The binder covers a mixed surface on an archaeal thioesterase: a largely nonpolar helical patch flanked by charged side chains, an exposed strand edge, and a helix near the C-terminus. The binder itself is a 63-residue miniprotein that presents a β-sheet to this surface.

Target sequence: MCSSTELKPGLKNVITKVVGPDHIAEFLGSGGVPVLATPMMIAWMEECAKLLVDNYLSPGQVTVGTRVDVVHKAPAKVGTKVTVEAELVEVSGRRLLFKVRAYSGDVVIGEGTHERYIVDLEKFKARTEELSKRMEFETPR

Starting binder: RNEMLYSFIKHKNYYFLLYEYDGLFYSLLILKDEDGGRYSAERKFFKTKKAMLRYMKKVKKAL

Here is the predicted structure of the unmutated complex.
Amino acid sequence: MCSSTELKPGLKNVITKVVGPDHIAEFLGSGGVPVLATPMMIAWMEECAKLLVDNYLSPGQVTVGTRVDVVHKAPAKVGTKVTVEAELVEVSGRRLLFKVRAYSGDVVIGEGTHERYIVDLEKFKARTEELSKRMEFETPR
Amino acid sequence: RNEMLYSFIKHKNYYFLLYEYDGLFYSLLILKDEDGGRYSAERKFFKTKKAMLRYMKKVKKAL
């Protein structure tokens, strides 16, 4: 596959993480083996997808994650080396769709899809600021 | 520098995944644990960390 400077389906990224104490759901009740919490797996998948496309964006642009649709298939105990992959599979205007996977060796820990949108940072910040003011105003107590 | 920091809080059968984007904006992803390892998700964006945390408290109180 020829290298491309364009944001196109087929682009892939891989990052590696090691499950540590900060990645664990709490041990409530009968203690089990400490394992990777689903939200951390998802955050790693989002990070991988964001990094995949960051260098293709125009100055002043970023992506924001909008959707996540994944299944957490297997536990990964503290110390597990987790490989996280993101593949860009669809580009529709500013909308980007990724396939994402987390695995260790031949064991799939989780997989699914993730959606991100390319946004102009200054416009996005202004819009979130405007919406925040409207929410506060609607509770005048 | 496009640093993305993240952390989570568990509350009942929900996870609240908190994202900070190098002081530029904030995002809260609310994950509901569904049967079979599936998670449904809802996301909101915020200009400030305070606004994100206030919204999270409001949602937690309603659960």
């Amino acid at each position: 596959m020829c290298s491309s400077t364009e944001l196109k389906p087929g682009l892939k990224n891989v990052i590696t993480k090691v499950v540590g104490p900060d990645h664990i759901a709490e041990f409530l009740g009968s203690g089990g083996v400490p394992v990777l919490a689903t939200p951390m797996m998802i955050a790693w998948m989002e990070e991988c997808a964001k990094l995949l496309v960051d260098n293709y964006l125009s100055p002043g642009q970023v992506t924001v994650g909008t959707r996540v649709d994944v299944v957490h298939k297997a536990p990964a105990k503290v110390g597990t080396k987790v490989t996280v992959e993101a593949e860009l599979v669809e580009v529709s205007g500013r909308r980007l769709l990724f396939k994402v996977r987390a695995y260790s060796g031949d064991v799939v820990i989780g997989e699914g899809t993730h959606e991100r949108y390319i946004v102009d940072l200054e416009k996005f910040k202004a819009r979130t600021e405007e919406l925040s003011k409207r929410m506060e105003f609607e509770t005048p107590r | 520098r496009n640093e993305m920091l993240y952390s989570f809080i568990k509350h009942k059968n929900y996870y609240f995944l908190l994202y900070e984007y190098d002081g530029l904006f904030y995002s809260l992803l609310i994950l509901k644990d569904e049967d079979g390892g599936r998670y449904s998700a809802e996301r909101k964006f915020f200009k400030t960390k305070k606004a994100m945390l206030r919204y999270m408290k409001k949602v937690k109180k309603a659960l």

All structures and effects here are computed rather than measured, with each outcome resting on how a structure prediction model rates the interface. Each mutant is made from the current lead, initially the starting binder, and compared with it.

## Mutant 1: F46Y

What does F46Y do in the binder's fifth strand?

Prediction: It is expected to weaken binding greatly. Phe46 only grazes the target's Thr128, yet with tyrosine the model finds no reliable placement for the binder. So small a contact does not explain the cost of one hydroxyl.

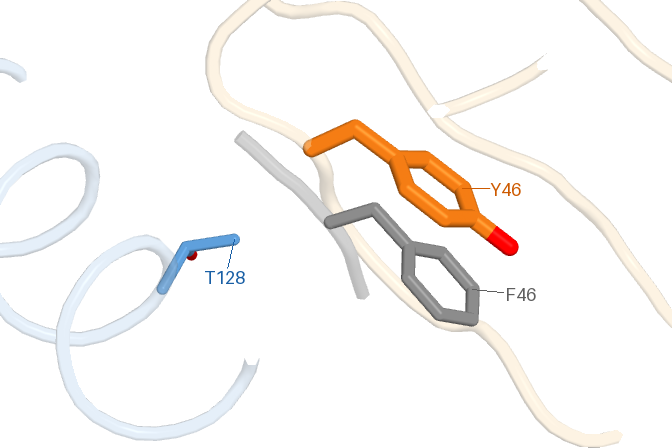
F46Y near Thr128, with the old side chain in gray, the new one in orange and target residues in blue. These views use one predicted model apiece and draw its polar contacts as dashes; the discussion ignores those that don't recur across predictions.

## Mutant 2: Y6L

How does Y6L fare in the first strand?

Prediction: Affinity is computed to be far lower. Tyr6 lies against the target's Met40, Ala43 and Trp44 and hydrogen-bonds to Glu47. Leucine has neither the broad ring nor the hydroxyl, which may be why this mutant's docking is uncertain.

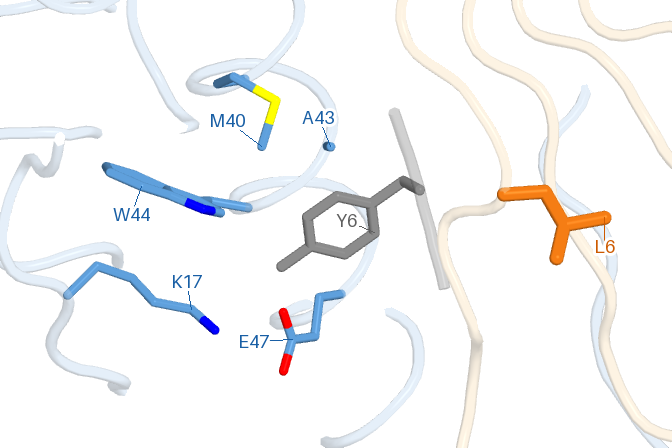
Y6L, overlaid on the earlier pose, with the target's Met40, Ala43, Trp44 and Glu47.

## Mutant 3: L31N

What follows from L31N in the third strand?

Prediction: The mutant is expected to be a much weaker binder. Leu31 rests on the target's Pro39 and Ile42, while the asparagine version has no dependable pose. These nonpolar neighbors probably leave an amide short of hydrogen-bond partners.

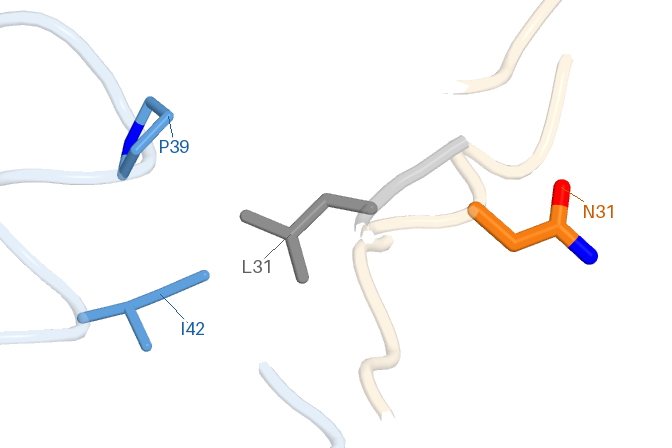
L31N beside the target's Pro39 and Ile42.

## Mutant 4: F45M

What is the effect of F45M in the fifth strand?

Prediction: The mutation is predicted to weaken binding sharply. Phe45 nestles against the target's Val64 and Phe124; with methionine, no convincing complex forms. Both are hydrophobic, so the patch may need a flat, rigid ring.

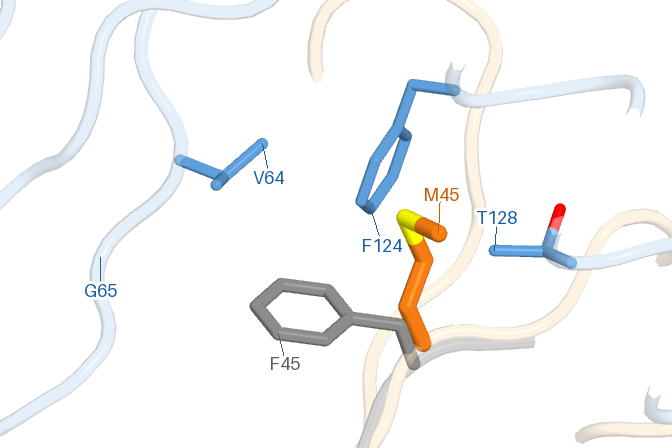
F45M, overlaid on the earlier pose, near the target's Val64 and Phe124.

## Mutant 5: L31Y

How does L31Y, which introduces an aromatic ring, compare?

Prediction: Modelled affinity is much lower. Leucine's fit against the target's Pro39 and Ile42 gives way to an unreliable pose. Tyrosine may be too bulky for the space.

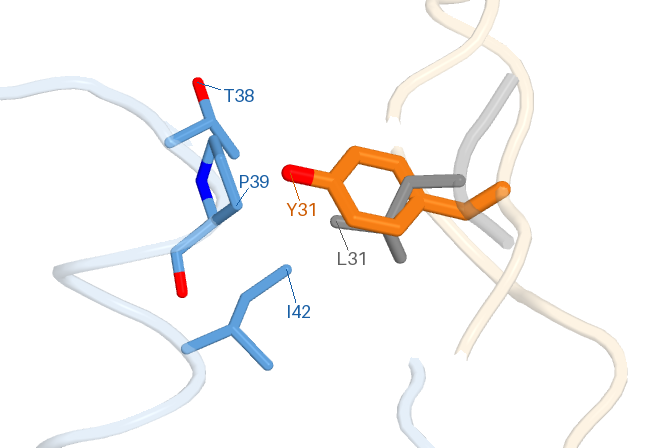
L31Y with the target's Thr38, Pro39 and Ile42.

## Mutant 6: F8N

What does F8N change in the first strand?

Prediction: A far weaker binder is expected. Phe8 spans the target's Ala25, Ala37, Pro39 and Met40, and the mutant cannot be placed with confidence. Small, polar asparagine is probably a poor cover for this greasy patch.

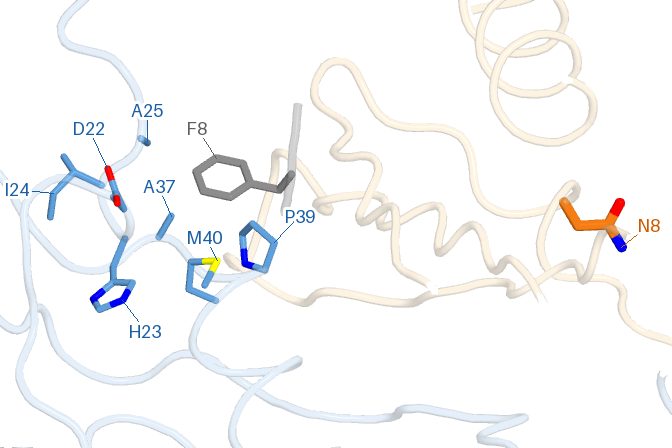
F8N, overlaid on the earlier pose, near the target's Ala25, Ala37, Pro39 and Met40.

## Mutant 7: E3M

What happens with E3M, in the binder's N-terminal loop?

Prediction: It is predicted to strengthen binding, and becomes the current lead. Glu3 has no consistent contact, and Met3 merely brushes the target's Glu46 and Arg116, but the whole binder shifts. Its Leu5 meets Pro39, its Leu29 meets Val68, and its Ala41 makes a backbone hydrogen bond with Val68. Meanwhile, its Met4 leaves Glu47, and its Tyr6 leaves Met40 and Ala43. Removing a negative charge near the target's acidic residues may permit this new seating.

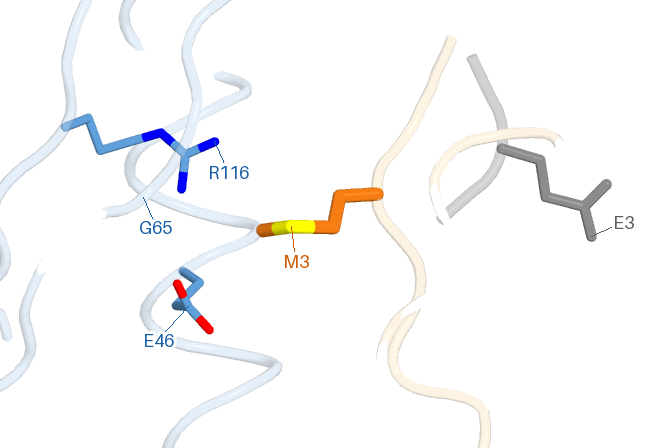
E3M near the target's Glu46 and Arg116, with the old binder overlaid on the new pose.

## Mutant 8: A41W

With Met3 in place, what does A41W do in the fourth strand?

Prediction: Computed affinity falls steeply. Ala41 pairs with the target's Val68 through the backbone. Tryptophan also bonds to that backbone and lies against Thr66, Arg67 and Val68, but the pose moves. Despite new contacts elsewhere, the binder's Leu5, Leu24 and Leu29 lose Pro39, Lys125 and Val68, respectively. The large ring seems to gain local contact at the expense of overall fit.

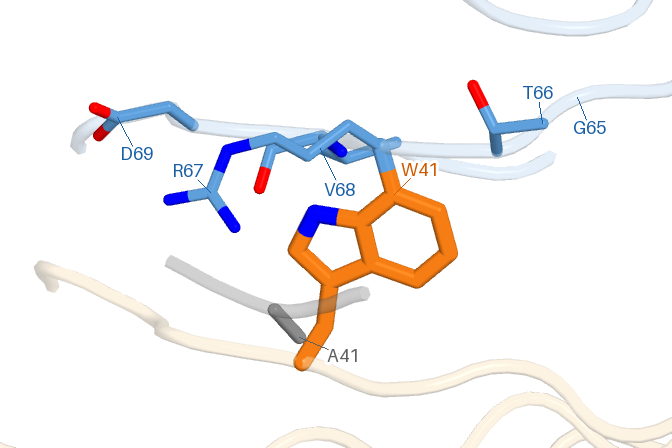
A41W along the target strand from Gly65 to Asp69.

## Mutant 9: A51E

What comes of A51E, in the binder's helix?

Prediction: The mutant is expected to be a stronger binder and takes over as the current lead, keeping Met3. Ala51 has no lasting contact, whereas the longer, polar glutamate hydrogen-bonds to the target's Ser132. The binder's Asn2, Tyr19 and Phe25 also settle against Lys50, Glu46 and Lys125, respectively, so the benefit may extend beyond that one bond.

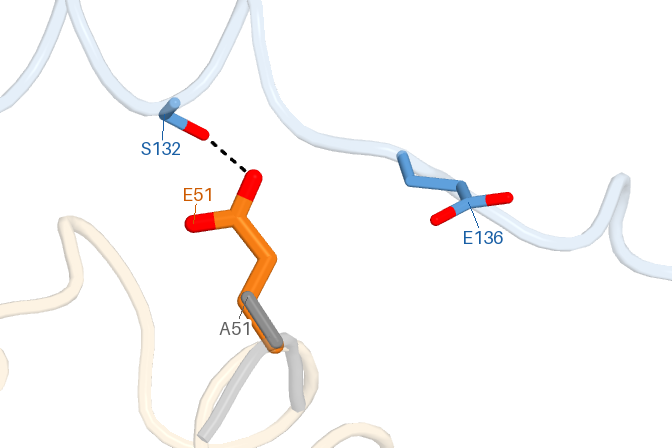
A51E with the target's Ser132 and Glu136.

## Mutant 10: Y21L

How does Y21L play out in the second strand?

Prediction: Modelled affinity is lower. Tyr21 leans on the target's Leu121, which the shorter leucine apparently cannot reach. The binder's Lys10 gains a salt bridge and its Tyr15 a hydrogen bond, both with the target's Glu26, but these do not compensate.

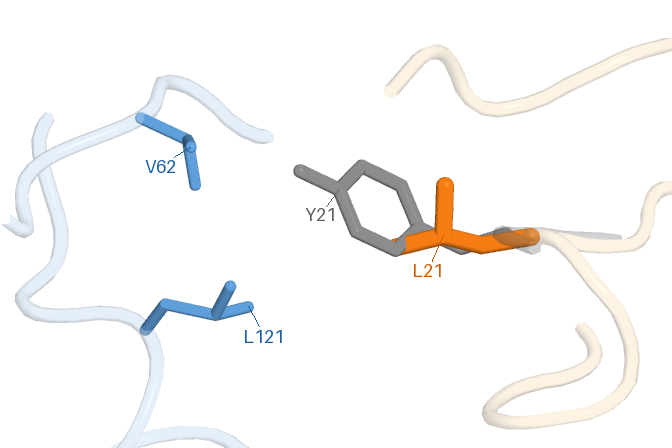
Y21L near the target's Val62 and Leu121.

## Mutant 11: Y15M

What does Y15M do earlier in the same strand?

Prediction: Expected affinity is about the same, so the current lead stays. Tyr15 touches the target's Thr38 and Pro39; methionine keeps Pro39 and trades Thr38 for Phe27. The binder's Tyr19 loses its packing against Glu46. A flexible nonpolar chain appears adequate at position 15.

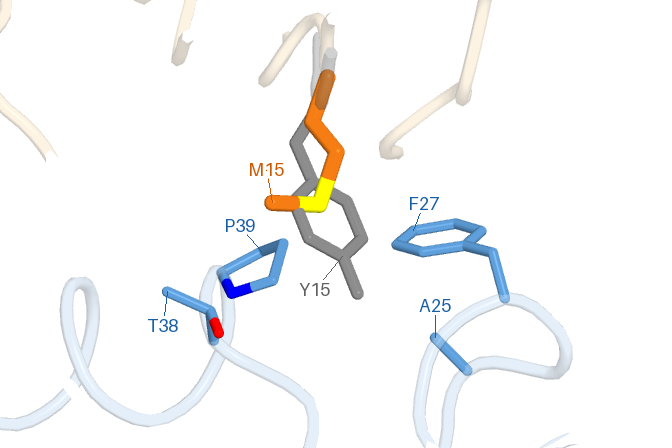
Y15M with the target's Phe27, Thr38 and Pro39.

## Mutant 12: R54F

What is the result of R54F in the binder's helix?

Prediction: Binding is computed to be essentially unchanged, and the mutation is not kept. Arg54 lies against the target's Phe137, as does phenylalanine, which also reaches Glu138. Arginine's long stem and flat tip may serve as well as a ring.

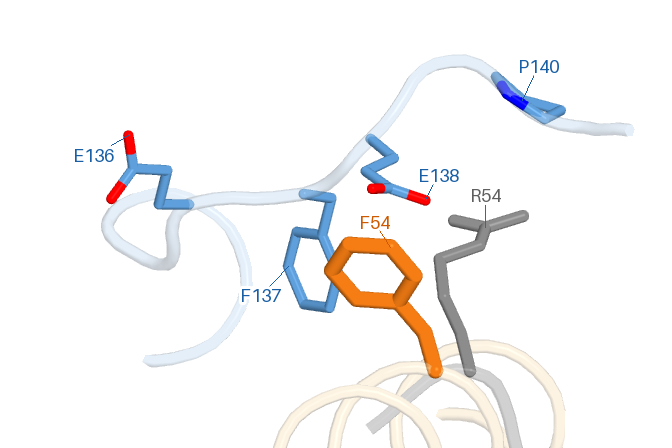
R54F beside the target's Phe137 and Glu138.

## Mutant 13: Y21I

How does the β-branched substitution Y21I fare?

Prediction: It is expected to weaken binding substantially. Like leucine, isoleucine gives up tyrosine's contact with the target's Leu121, suggesting that reach matters. The binder's Tyr19 also stops packing against Glu46, though the contacts do not fully explain the larger drop.

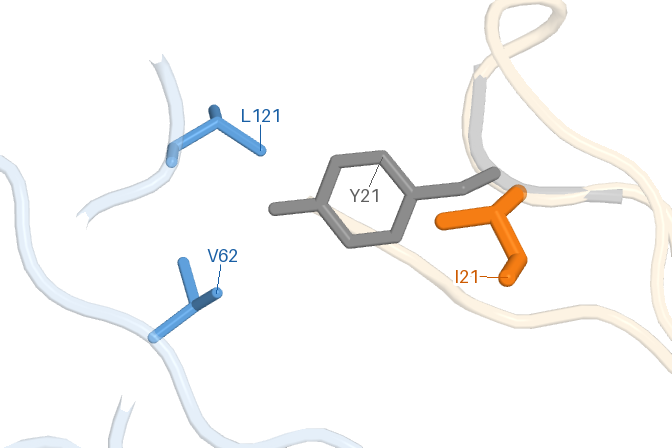
Y21I near the target's Val62 and Leu121.

## Mutant 14: L31V

What does shortening a side chain through L31V do?

Prediction: Computed affinity is far lower. In the current lead, Leu31 contacts the target's Ile42; with valine, the pose is in doubt. Polar, larger and smaller replacements all fare badly, which suggests that both leucine's shape and its nonpolar character matter.

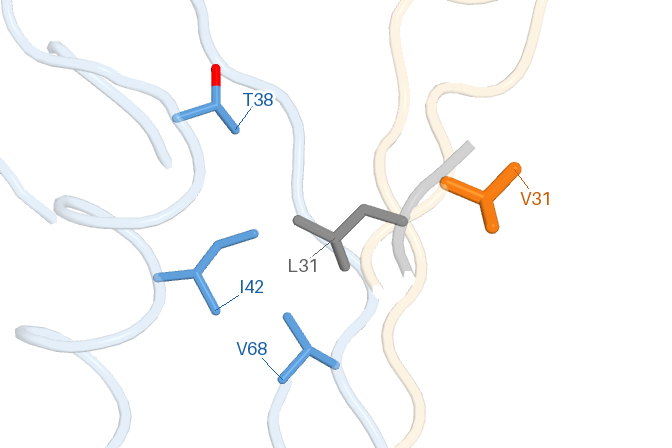
L31V with the target's Thr38, Ile42 and Val68.

## Mutant 15: Y15L

What happens when Y15L replaces a ring with a branched chain?

Prediction: The mutant is expected to bind about as well as the current lead, which is retained. Leucine holds the target's Pro39 but not Thr38, and the binder's Tyr19 again loses its packing against Glu46. All three residues tried at position 15 touch Pro39, perhaps all that is needed.

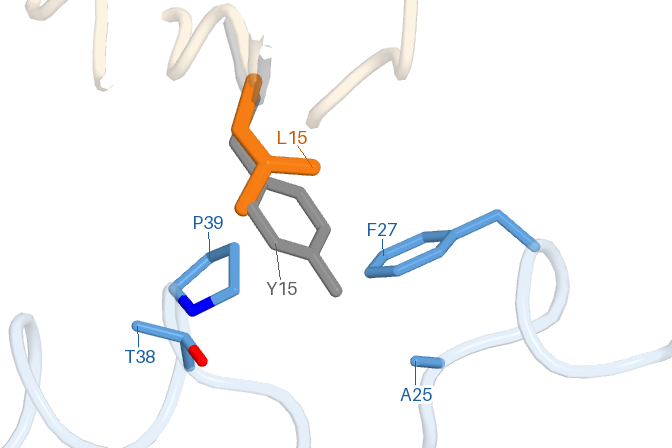
Y15L with the target's Phe27, Thr38 and Pro39.

## Mutant 16: Y19W

What does Y19W bring to the second strand?

Prediction: Modelled affinity holds steady, and tyrosine stays. Tyr19 packs against and hydrogen-bonds to the target's Glu46; tryptophan drops the bond but covers both Ala43 and Glu46. The binder's Met3 gains Glu46 and Lys50, its Phe25 exchanges Lys125 for Val64, and its Asn2 and Tyr21 lose Lys50 and Leu121, respectively. These changes seem to cancel, so the Leu121 contact alone may not explain tyrosine's advantage at position 21.

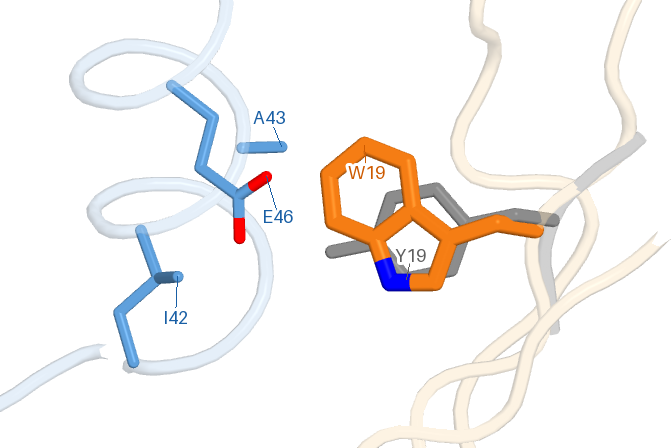
Y19W with the target's Ile42, Ala43 and Glu46.

## Mutant 17: F46V

How does F46V, a smaller residue in the fifth strand, compare?

Prediction: A weaker binder is expected. Phe46 skims the target's Thr128 and Met135, while valine sits more firmly on Met135. Contacts reshuffle elsewhere: some form, but the binder's Asn2, Leu5 and Tyr19 lose their packing against Lys50, Pro39 and Glu46, respectively. Since tyrosine also fares poorly, Phe46 may help maintain the binder's own shape.

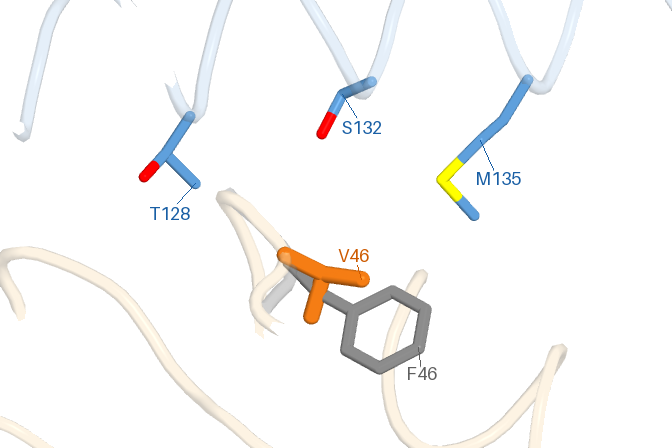
F46V near the target's Thr128, Ser132 and Met135.

## Mutant 18: A41P

What does A41P do to the fourth strand?

Prediction: It is modelled to weaken binding severely, leaving no trustworthy pose. Ala41 shares a backbone hydrogen bond with the target's Val68. Proline lacks the backbone NH and distorts strands, so it probably disrupts this pairing.

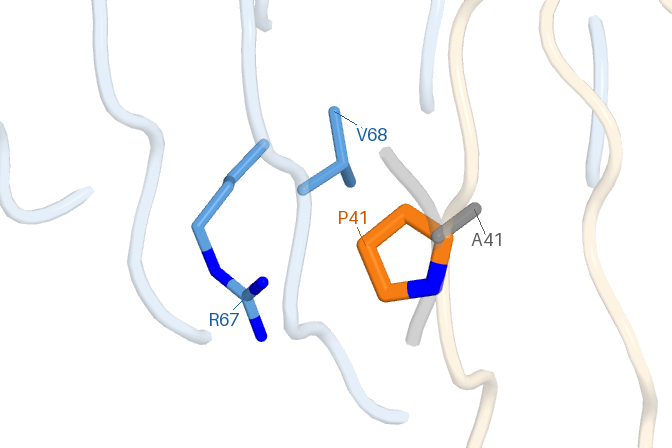
A41P beside the target's Arg67 and Val68.

## Mutant 19: K47R

What is the effect of K47R, in the loop after the fifth strand?

Prediction: Computed affinity hardly moves, and the mutation is not adopted. Lys47 lightly touches the target's Thr128, Glu129 and Ser132, while arginine lies closer against Thr128 and Glu129. Either long, positive side chain seems to suit this polar edge.

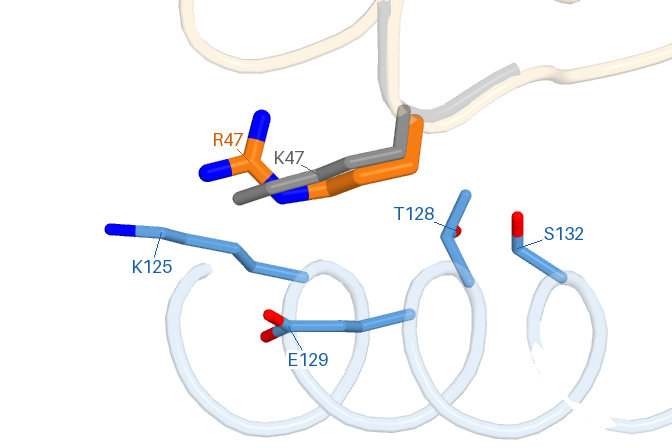
K47R with the target's Thr128, Glu129 and Ser132.

## What the target wants

The best design overall is Mutant 9, carrying E3M and A51E. It has a confidently modelled interface and is predicted to bind far more strongly than the starting binder.

Final binder: RNMMLYSFIKHKNYYFLLYEYDGLFYSLLILKDEDGGRYSAERKFFKTKKEMLRYMKKVKKAL

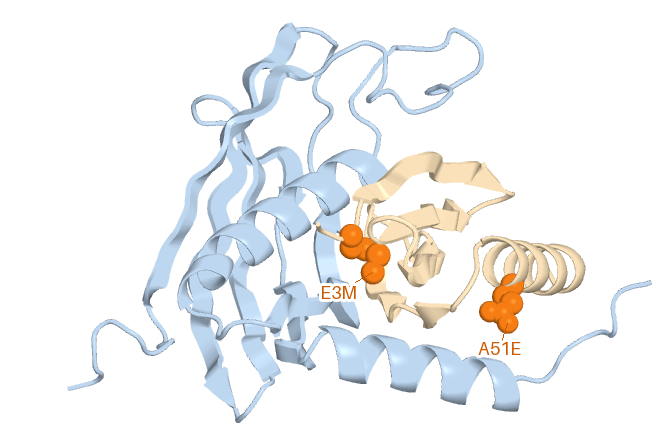
The final complex, with the target in pale blue, the binder in pale orange and the mutated side chains as orange spheres.

The predictions favor well-fitted nonpolar side chains on two target patches. Around the target's Pro39, Met40 and Ile42, the binder does best with phenylalanine at position 8 and leucine at 31. Around Val64, Leu121 and Phe124, it wants phenylalanine at 45 and tyrosine at 21. Binder Phe46 is worth keeping despite its light contact, and Tyr6 matters at least in the starting pose.

Between the patches, the binder's Gly37, Tyr39, Ala41 and Arg43 pair through their backbones with the target's His72, Val70, Val68 and Thr66. Arg43 also forms a salt bridge with the target's Glu46, though it is never varied. At the rim, the predictions favor methionine over glutamate at binder position 3, and a glutamate at 51 that reaches the target's Ser132. Positions 15, 19, 47 and 54 tolerate the substitutions tried, without gain.

The changes to avoid, by these predictions, are proline or great bulk at position 41, a polar or differently sized residue at 31, and loss of the rings at 8, 21, 45 and 46.